Our target is a putative transcriptional regulator from Porphyromonas.

Here is its sequence: MTAILQAQSIFLQISDTIKDRILSGEYSADERVPSVRELAEQMEVNPNTAMRAVERLQMEGMIYNKRGLGYFVNPNAREEILASRRKKFVEEVVPALFSEMKLLGIGLDTLQSEWDKQTENNS

And here is the starting antibody Fv, numbered sequentially along each chain: VH: QVQLVQSGAEVKKPGASVKVSCKASGYTFTDYDINWVRQAPGQGLEWMGWIDPEFGLTNYAQKVQGRVTMTADTSTSTAYMDLRSLRSDDTAVYYCARSGDKTVDDGLHVWGQGTTVTVSS VL: DIVMTQTPLSLSVTPGQPASISCKSSQSLQYSNGNTFLYWYLQKPGQPPQLLIYKVSNRASGVPDRFSGSGSGTDFTLKISRVEAEDVGIYYCMQNDQAPPTFGQGTKVEIK

The predicted pose of the binder on its target:
């Protein structure tokens, strides 16, 4: 089983959803993110699971709290998420891909061909 | 059988600290939260906080924020509650309690026997 | 913080008769998705609390079917269809709809 397909705890999936929204620009620097209650409702989990996700994001420096106003995106969050995901790609995704390619007898020429197809079909 | 066994009674002076232990057995320790609830003599129940032993994440009641630390040792399946700068109104029975299903149920399904902490000069 | 108010604070019941305990919250406990995080506990004399009912109406393991919970919004009820001697103690409701979790003040149930 590759790292790409590995299951996560529910609260980590919630945390990753918020990070995806920061990366995509749905939540910009200093913009408000959903509250614990809003996340529990939206994700259909108990309040403690939603709290766990928010506390994880805060510990990682992705969001900060303004008392009485909620949680907001840290200005550096998008850049840090990008860096972390690029590192994970190189250190985990690529080796898992190469291991599977070796098992299937697939060479780099196949990757190049598929890449060329994807870039030629865009637009 | 699921069981939580707490450390014994403590007598402390104001300003001291107390650390109560809660040893879990009969289930996978990291699959559930541990909550701490106290009960002053003749009074009702007061929630103090929870810890997620798998990830070390905590949430504390505002009244004790800054004076409490909750930790978990997964190698011994033991949760700890450390309460500092004790005051006479911290005199209570302290309970640990295990949650229900970690993703859908915050109820307190299993309780320890309680630890009496007496704070007097 | 959500305030949980129980009534009555004390209840004296003839064995075999029904009992009913009310728990009222200062705010609605119902999420738009239907979830309600409302719980009932019994603390028998000299014992730690034990869970009776979770999420409004679900009996915890080993709890006799004479115990039932109901309610929605701000109004919740625990019913004991036939009170037995072993049911003596203090009953607490608890919410975890919004942090922090809060308990009602308790209802003492006695046999007369």
């Amino acid at each position: 089983m590759t790292a790409i397909l590995q299951a996560q705890s529910i609260f980590l999936q919630i945390s990753d959803t918020i990070k995806d929204r920061i990366l995509s620009g749905e939540y910009s620097a200093d913009e408000r993110v959903p509250s614990v209650r809003e996340l529990a409702e939206q994700m259909e989990v108990n309040p403690n699971t939603a709290m766990r996700a928010v506390e994880r994001l805060q510990m990682e420096g992705m969001i900060y709290n303004k008392r009485g106003l909620g949680y907001f995106v840290n200005p550096n969050a998008r850049e840090e998420i990008l860096a972390s995901r690029r590192k994970k790609f190189v250190e985990e995704v690529v080796p898992a891909l190469f291991s599977e390619m070796k098992l299937l007898g697939i060479g780099l020429d196949t990757l190049q061909s598929e890449w060329d197809k994807q870039t030629e079909n865009n637009s | 059988q699921v069981q939580l066994v707490q450390s014994g009674a403590e007598v402390k002076k104001p300003g001291a600290s107390v650390k109560v232990s809660c040893k879990a057995s009969g289930y996978t320790f990291t699959d559930y939260d541990i909550n701490w609830v106290r009960q002053a003599p003749g009074q009702g129940l007061e929630w103090m906080g929870w810890i997620d032993p798998e990830f070390g994440l905590t949430n504390y009641a505002q009244k004790v924020q800054g004076r409490v630390t909750m930790t978990a040792d997964t190698s011994t399946s033991t949760a700890y509650m450390d309460l500092r700068s004790l005051r006479s109104d911290d005199t209570a029975v302290y309970y640990c309690a295990r949650s229900g299903d970690k993703t859908v149920d915050d109820g307190l399904h299993v309780w320890g026997q309680g630890t009496t902490v007496t704070v007097s000069s | 913080d959500i305030v949980m108010t129980q009534t009555p604070l004390s209840l004296s019941v003839t064995p075999g008769q029904p009992a009913s305990i009310s728990c009222k919250s200062s705010q609605s406990l119902q999420y738009s998705n239907g979830n309600t995080f409302l719980y009932w506990y019994l603390q028998k004399p000299g014992q730690p609390p034990q869970l009776l009912i979770y999420k409004v109406s679900n009996r915890a393991s080993g709890v006799p079917d004479r115990f039932s919970g109901s309610g929605s919004g701000t109004d919740f009820t625990l019913k004991i269809s036939r009170v037995e001697a072993e049911d003596v103690g203090i009953y607490y409701c608890m919410q975890n709809d919004q942090a922090p979790p809060t308990f009602g003040q308790g209802t003492k149930v006695e046999i007369k």

Every structure and binding outcome that follows is computed, and nothing has been measured.

We begin with heavy F55I+T103P, for which the model would expect greatly diminished binding. Heavy Phe55 rests against the target's Phe11 and Leu12, while heavy Thr103 touches Ile10 and hydrogen-bonds to Asn46, backbone to backbone. Proline could distort that backbone, but the variant cannot be placed reliably, and either edit may be responsible.

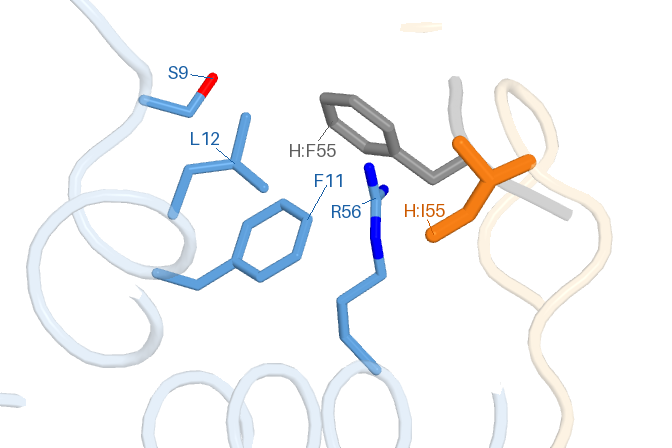
Heavy F55I on the earlier pose near target Phe11 and Leu12, with the old side chain gray, the new one orange and target residues blue. Only one of the repeated predictions is pictured each time, with dashes for its possible hydrogen bonds; the text counts only contacts that most of the models share.

Light Y31Q is expected to improve binding. The tyrosine lies across the target's Arg37, Ala40 and Glu41; glutamine keeps only Glu41. Meanwhile, light Asn33 settles against target Glu44, and light Asp97 against Arg37. Perhaps a slimmer polar side chain lets its neighbours fit this charged patch more closely. We carry the edit forward.

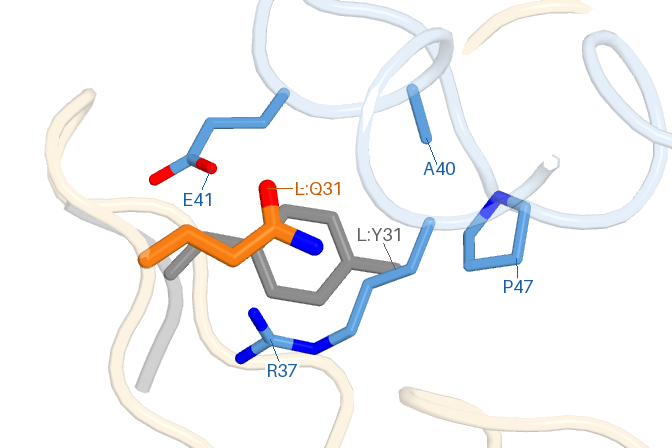
Light Y31Q beside target Arg37, Ala40 and Glu41.

According to the prediction, the light N35Q+D97S variant binds far worse than the best design so far. Light Asn35 only grazes target Glu44, whereas light Asp97 forms a salt bridge with target Arg37. Serine cannot supply that charge, which seems the likelier cause, although we have no dependable structure to check.

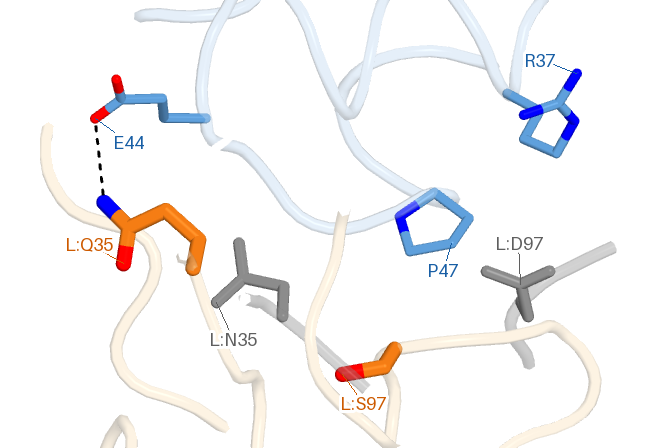
Light N35Q+D97S with target Arg37, Glu44 and Pro47.

Given heavy T58N + light D97M, the model would expect much weaker binding. Heavy Thr58 hardly reaches target Glu55, while methionine at light 97 removes the negative partner of target Arg37. The new binding geometry is uncertain, but suspicion again falls on the lost salt bridge.

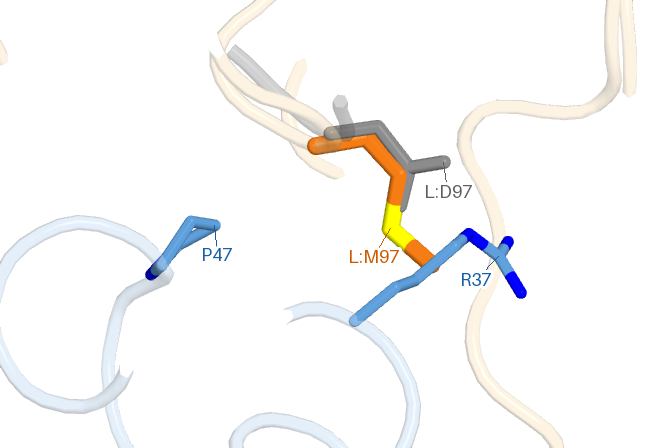
Light D97M on the earlier pose, near target Arg37 and Pro47.

Heavy N59Y+T103D is expected to strengthen binding. At heavy 59, tyrosine meets target Met51 as asparagine does, with a broader surface to offer. At heavy 103, aspartate stays against target Ile10 and trades the backbone bond with Asn46 for a hydrogen bond to Thr49. Elsewhere, heavy Leu57 gains contact with target Arg56 and Met59, while heavy Trp50 loses its hydrogen bond to Asn48. We cannot divide the credit, and both edits stay.

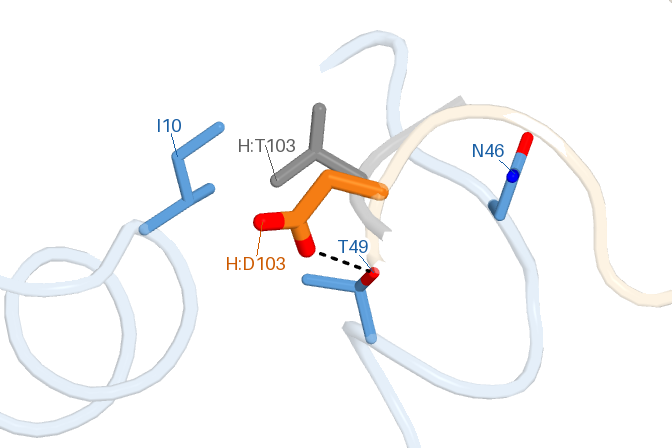
Heavy T103D among target Ile10, Asn46 and Thr49.

By the prediction, heavy V104F + light D97L binds far less well than the best design so far. Heavy 104 keeps its backbone hydrogen bond to target Asn46. Leucine at light 97 still touches target Arg37, but the salt bridge is gone, and light Gln31 and Asn33 lose contacts with target Glu41. Although never isolated, the replacements of light Asp97 suggest that packing cannot substitute for its charge.

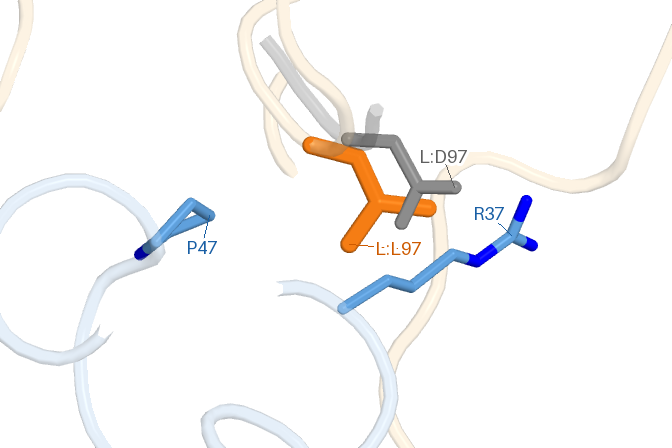
Light D97L next to target Arg37 and Pro47.

With heavy F55Y+L57I, the model would expect improved binding. Tyrosine keeps a ring against target Phe11 and adds a hydrogen bond to Ser9, plausibly suiting a spot where nonpolar and polar residues meet. Isoleucine at heavy 57 retains target Phe11 and Arg52, exchanging Arg56 and Met59 for Glu55. The gain belongs to the pair, and we keep both.

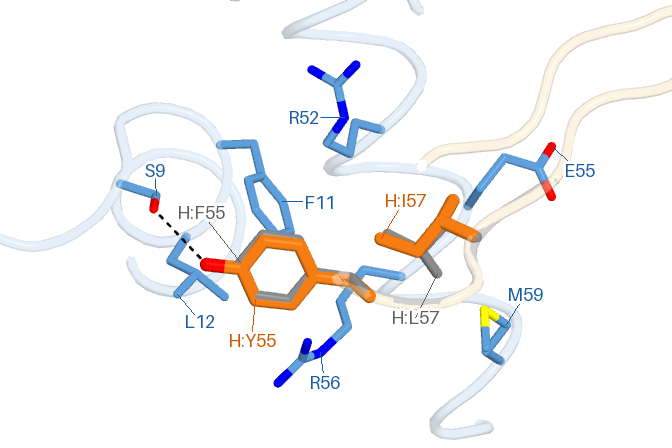
Heavy F55Y+L57I with target Ser9, Phe11, Arg52, Glu55, Arg56 and Met59.

Heavy D105G + light F37I is expected to weaken binding sharply. Heavy Asp105 only brushes target Asn46, but light Phe37 lies against both Asn46 and Pro47. Aromatic rings pack well on proline, and glycine may loosen the heavy loop. Either change could matter; no trustworthy complex emerges to tell us.

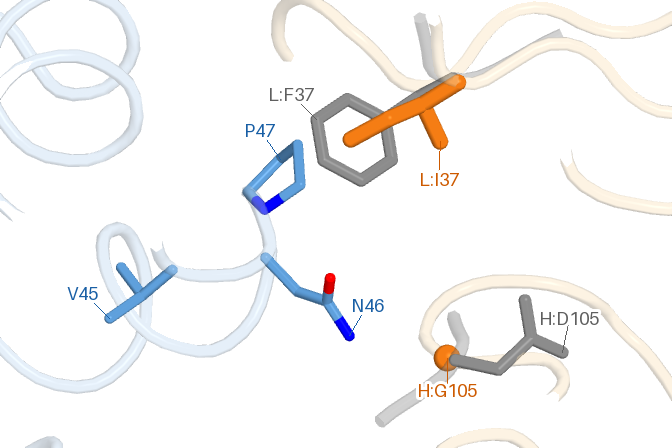
Heavy D105G + light F37I on the earlier pose, by target Val45, Asn46 and Pro47.

According to the prediction, heavy W50S+Y55R falls far below the best design so far. Heavy Trp50 spans the target's Asn48, Met51 and Arg52, a surface that serine is too small to cover. Arginine at heavy 55 replaces the tyrosine serving target Ser9 and Phe11. Losing these aromatic surfaces is a plausible explanation, though the variant's placement is unresolved.

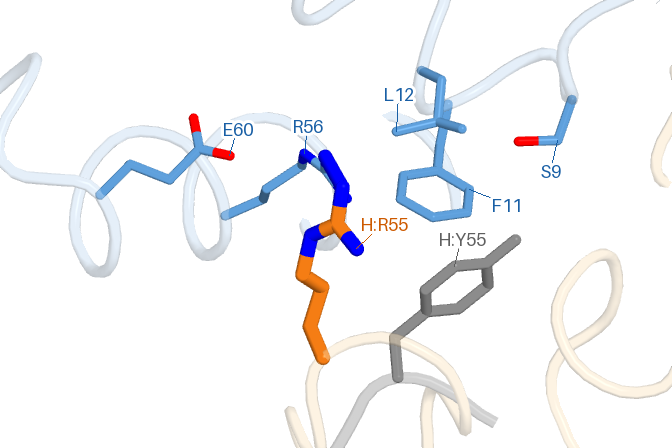
Heavy Y55R near target Ser9, Phe11, Leu12 and Arg56.

Given heavy I57E + light S32N, the model would expect severely reduced binding. The glutamate makes a salt bridge with target Arg56 but gives up isoleucine's packing against Phe11, Arg52 and Glu55. Light Asn32 preserves the hydrogen bonds to target Glu41, while light Asn96 loses its bond to Asn48. The new charge pair apparently cannot repay what is lost.

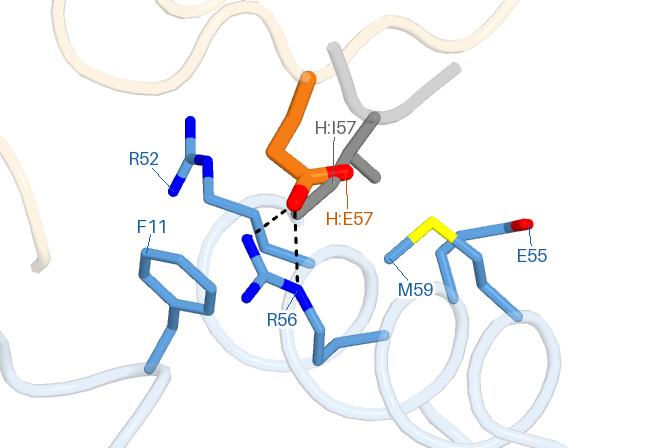
Heavy I57E among target Phe11, Arg52, Glu55 and Arg56.

Heavy D103Q is expected to leave binding about as it is. Glutamine loses the hydrogen bond to target Thr49 and only skims Ile10 and Asn46. However, heavy Lys102 gains backbone hydrogen bonds to target Asn46 and Thr49 and leans on Arg52, which may compensate. We keep the aspartate.

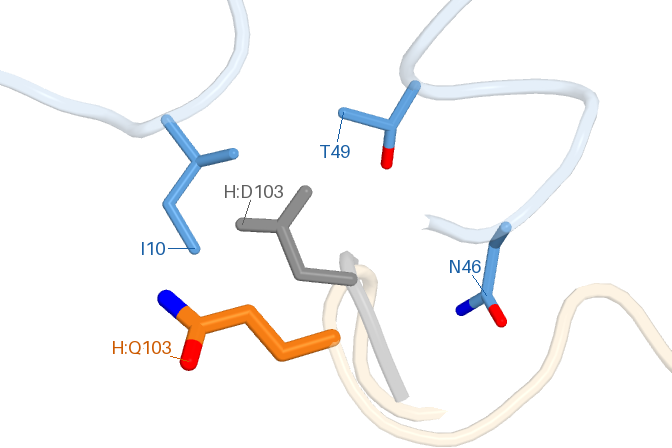
Heavy D103Q beside target Ile10, Asn46 and Thr49.

The prediction has heavy I57S+D103Y binding much worse than the best design so far. Serine removes most of the side chain that meets target Phe11, Arg52 and Glu55, and tyrosine may crowd the space by Ile10 and Thr49. Without a reliable model of this complex, both explanations remain tentative.

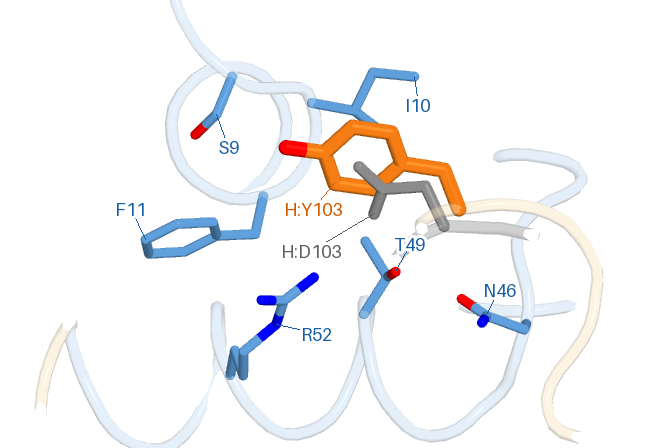
Heavy D103Y with target Ile10, Asn46, Thr49 and Arg52.

For heavy D103N + light L29E, the model would expect essentially unaltered binding. Asparagine holds target Ile10 without bonding to Thr49, and heavy Lys102 again picks up Asn46, Thr49 and Arg52. Light 29 remains at the fringe of target Arg37, though light Asn33 and Asp97 lose some contacts. A charge at heavy 103 thus looks dispensable. Neither edit is kept.

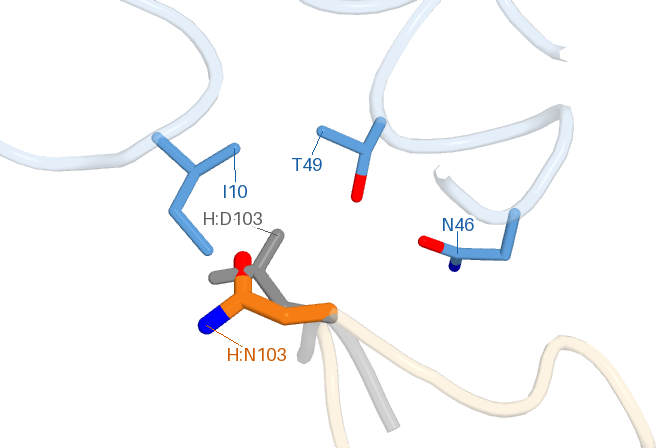
Heavy D103N near target Ile10, Asn46 and Thr49.

Heavy D52I is expected to weaken binding. The aspartate forms a salt bridge with the target's Arg52; isoleucine touches Arg52 and Arg56 but offers no charge. The antibody shifts, taking heavy Tyr55 and Ile57 off target Phe11 and breaking the tyrosine's bond to Ser9.

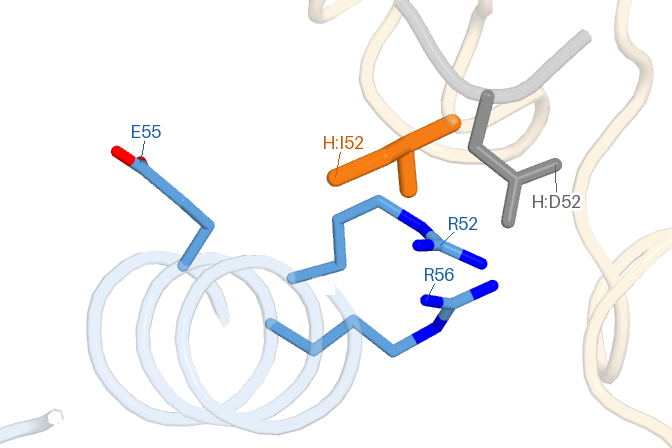
Heavy D52I beside target Arg52, Glu55 and Arg56.

According to the prediction, heavy D52Q binds far worse than the best design so far. Glutamine loses both the salt bridge and the packing with target Arg52, scarcely reaching Arg56, and the antibody again slips away from its Phe11 contacts. Polarity alone seems insufficient here, and isoleucine may fare less badly because it retains some packing.

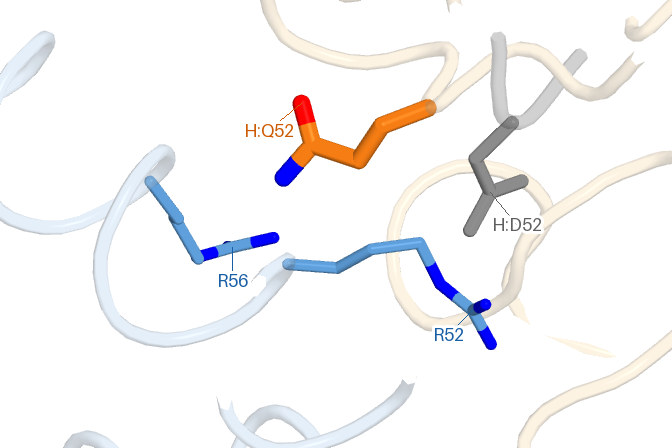
Heavy D52Q next to target Arg52 and Arg56.

The best design overall carries heavy F55Y+L57I+N59Y+T103D and light Y31Q. It is predicted to bind far better than the start, with a confidently modelled interface.

Its sequence is: VH: QVQLVQSGAEVKKPGASVKVSCKASGYTFTDYDINWVRQAPGQGLEWMGWIDPEYGITYYAQKVQGRVTMTADTSTSTAYMDLRSLRSDDTAVYYCARSGDKDVDDGLHVWGQGTTVTVSS VL: DIVMTQTPLSLSVTPGQPASISCKSSQSLQQSNGNTFLYWYLQKPGQPPQLLIYKVSNRASGVPDRFSGSGSGTDFTLKISRVEAEDVGIYYCMQNDQAPPTFGQGTKVEIK

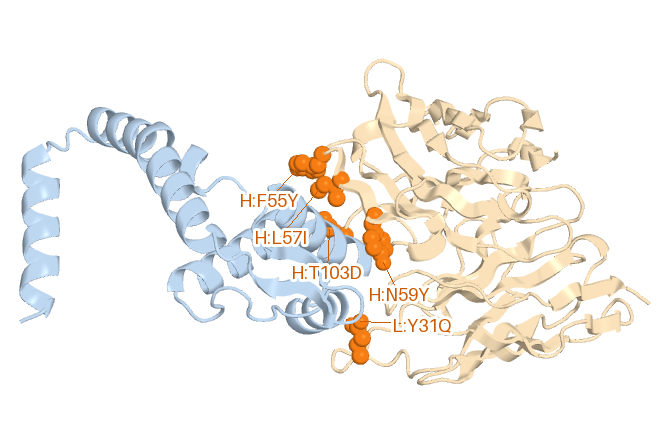
The whole final complex, with the target pale blue, the binder pale orange and side chains that differ from the start as orange spheres.

So what does this target want? The predictions favor aspartates facing its arginines: heavy Asp52, alongside heavy Asp33, at Arg52, and light Asp97 at Arg37. The evidence is cleanest for heavy Asp52, which is edited alone.

They also favor aromatic and nonpolar packing, though that evidence comes from paired edits. Heavy Tyr55 and Ile57 cover target Phe11, heavy Trp50 and Tyr59 meet Met51, and light Phe37 rests on Pro47. Near target Glu41, glutamine is preferred to tyrosine at light 31, while heavy 103 accepts aspartate, asparagine or glutamine.

What the predictions suggest avoiding is neutralizing those salt bridges, shrinking the aromatic side chains, making heavy 57 small or charged, and, more tentatively, placing proline or a bulky ring at heavy 103.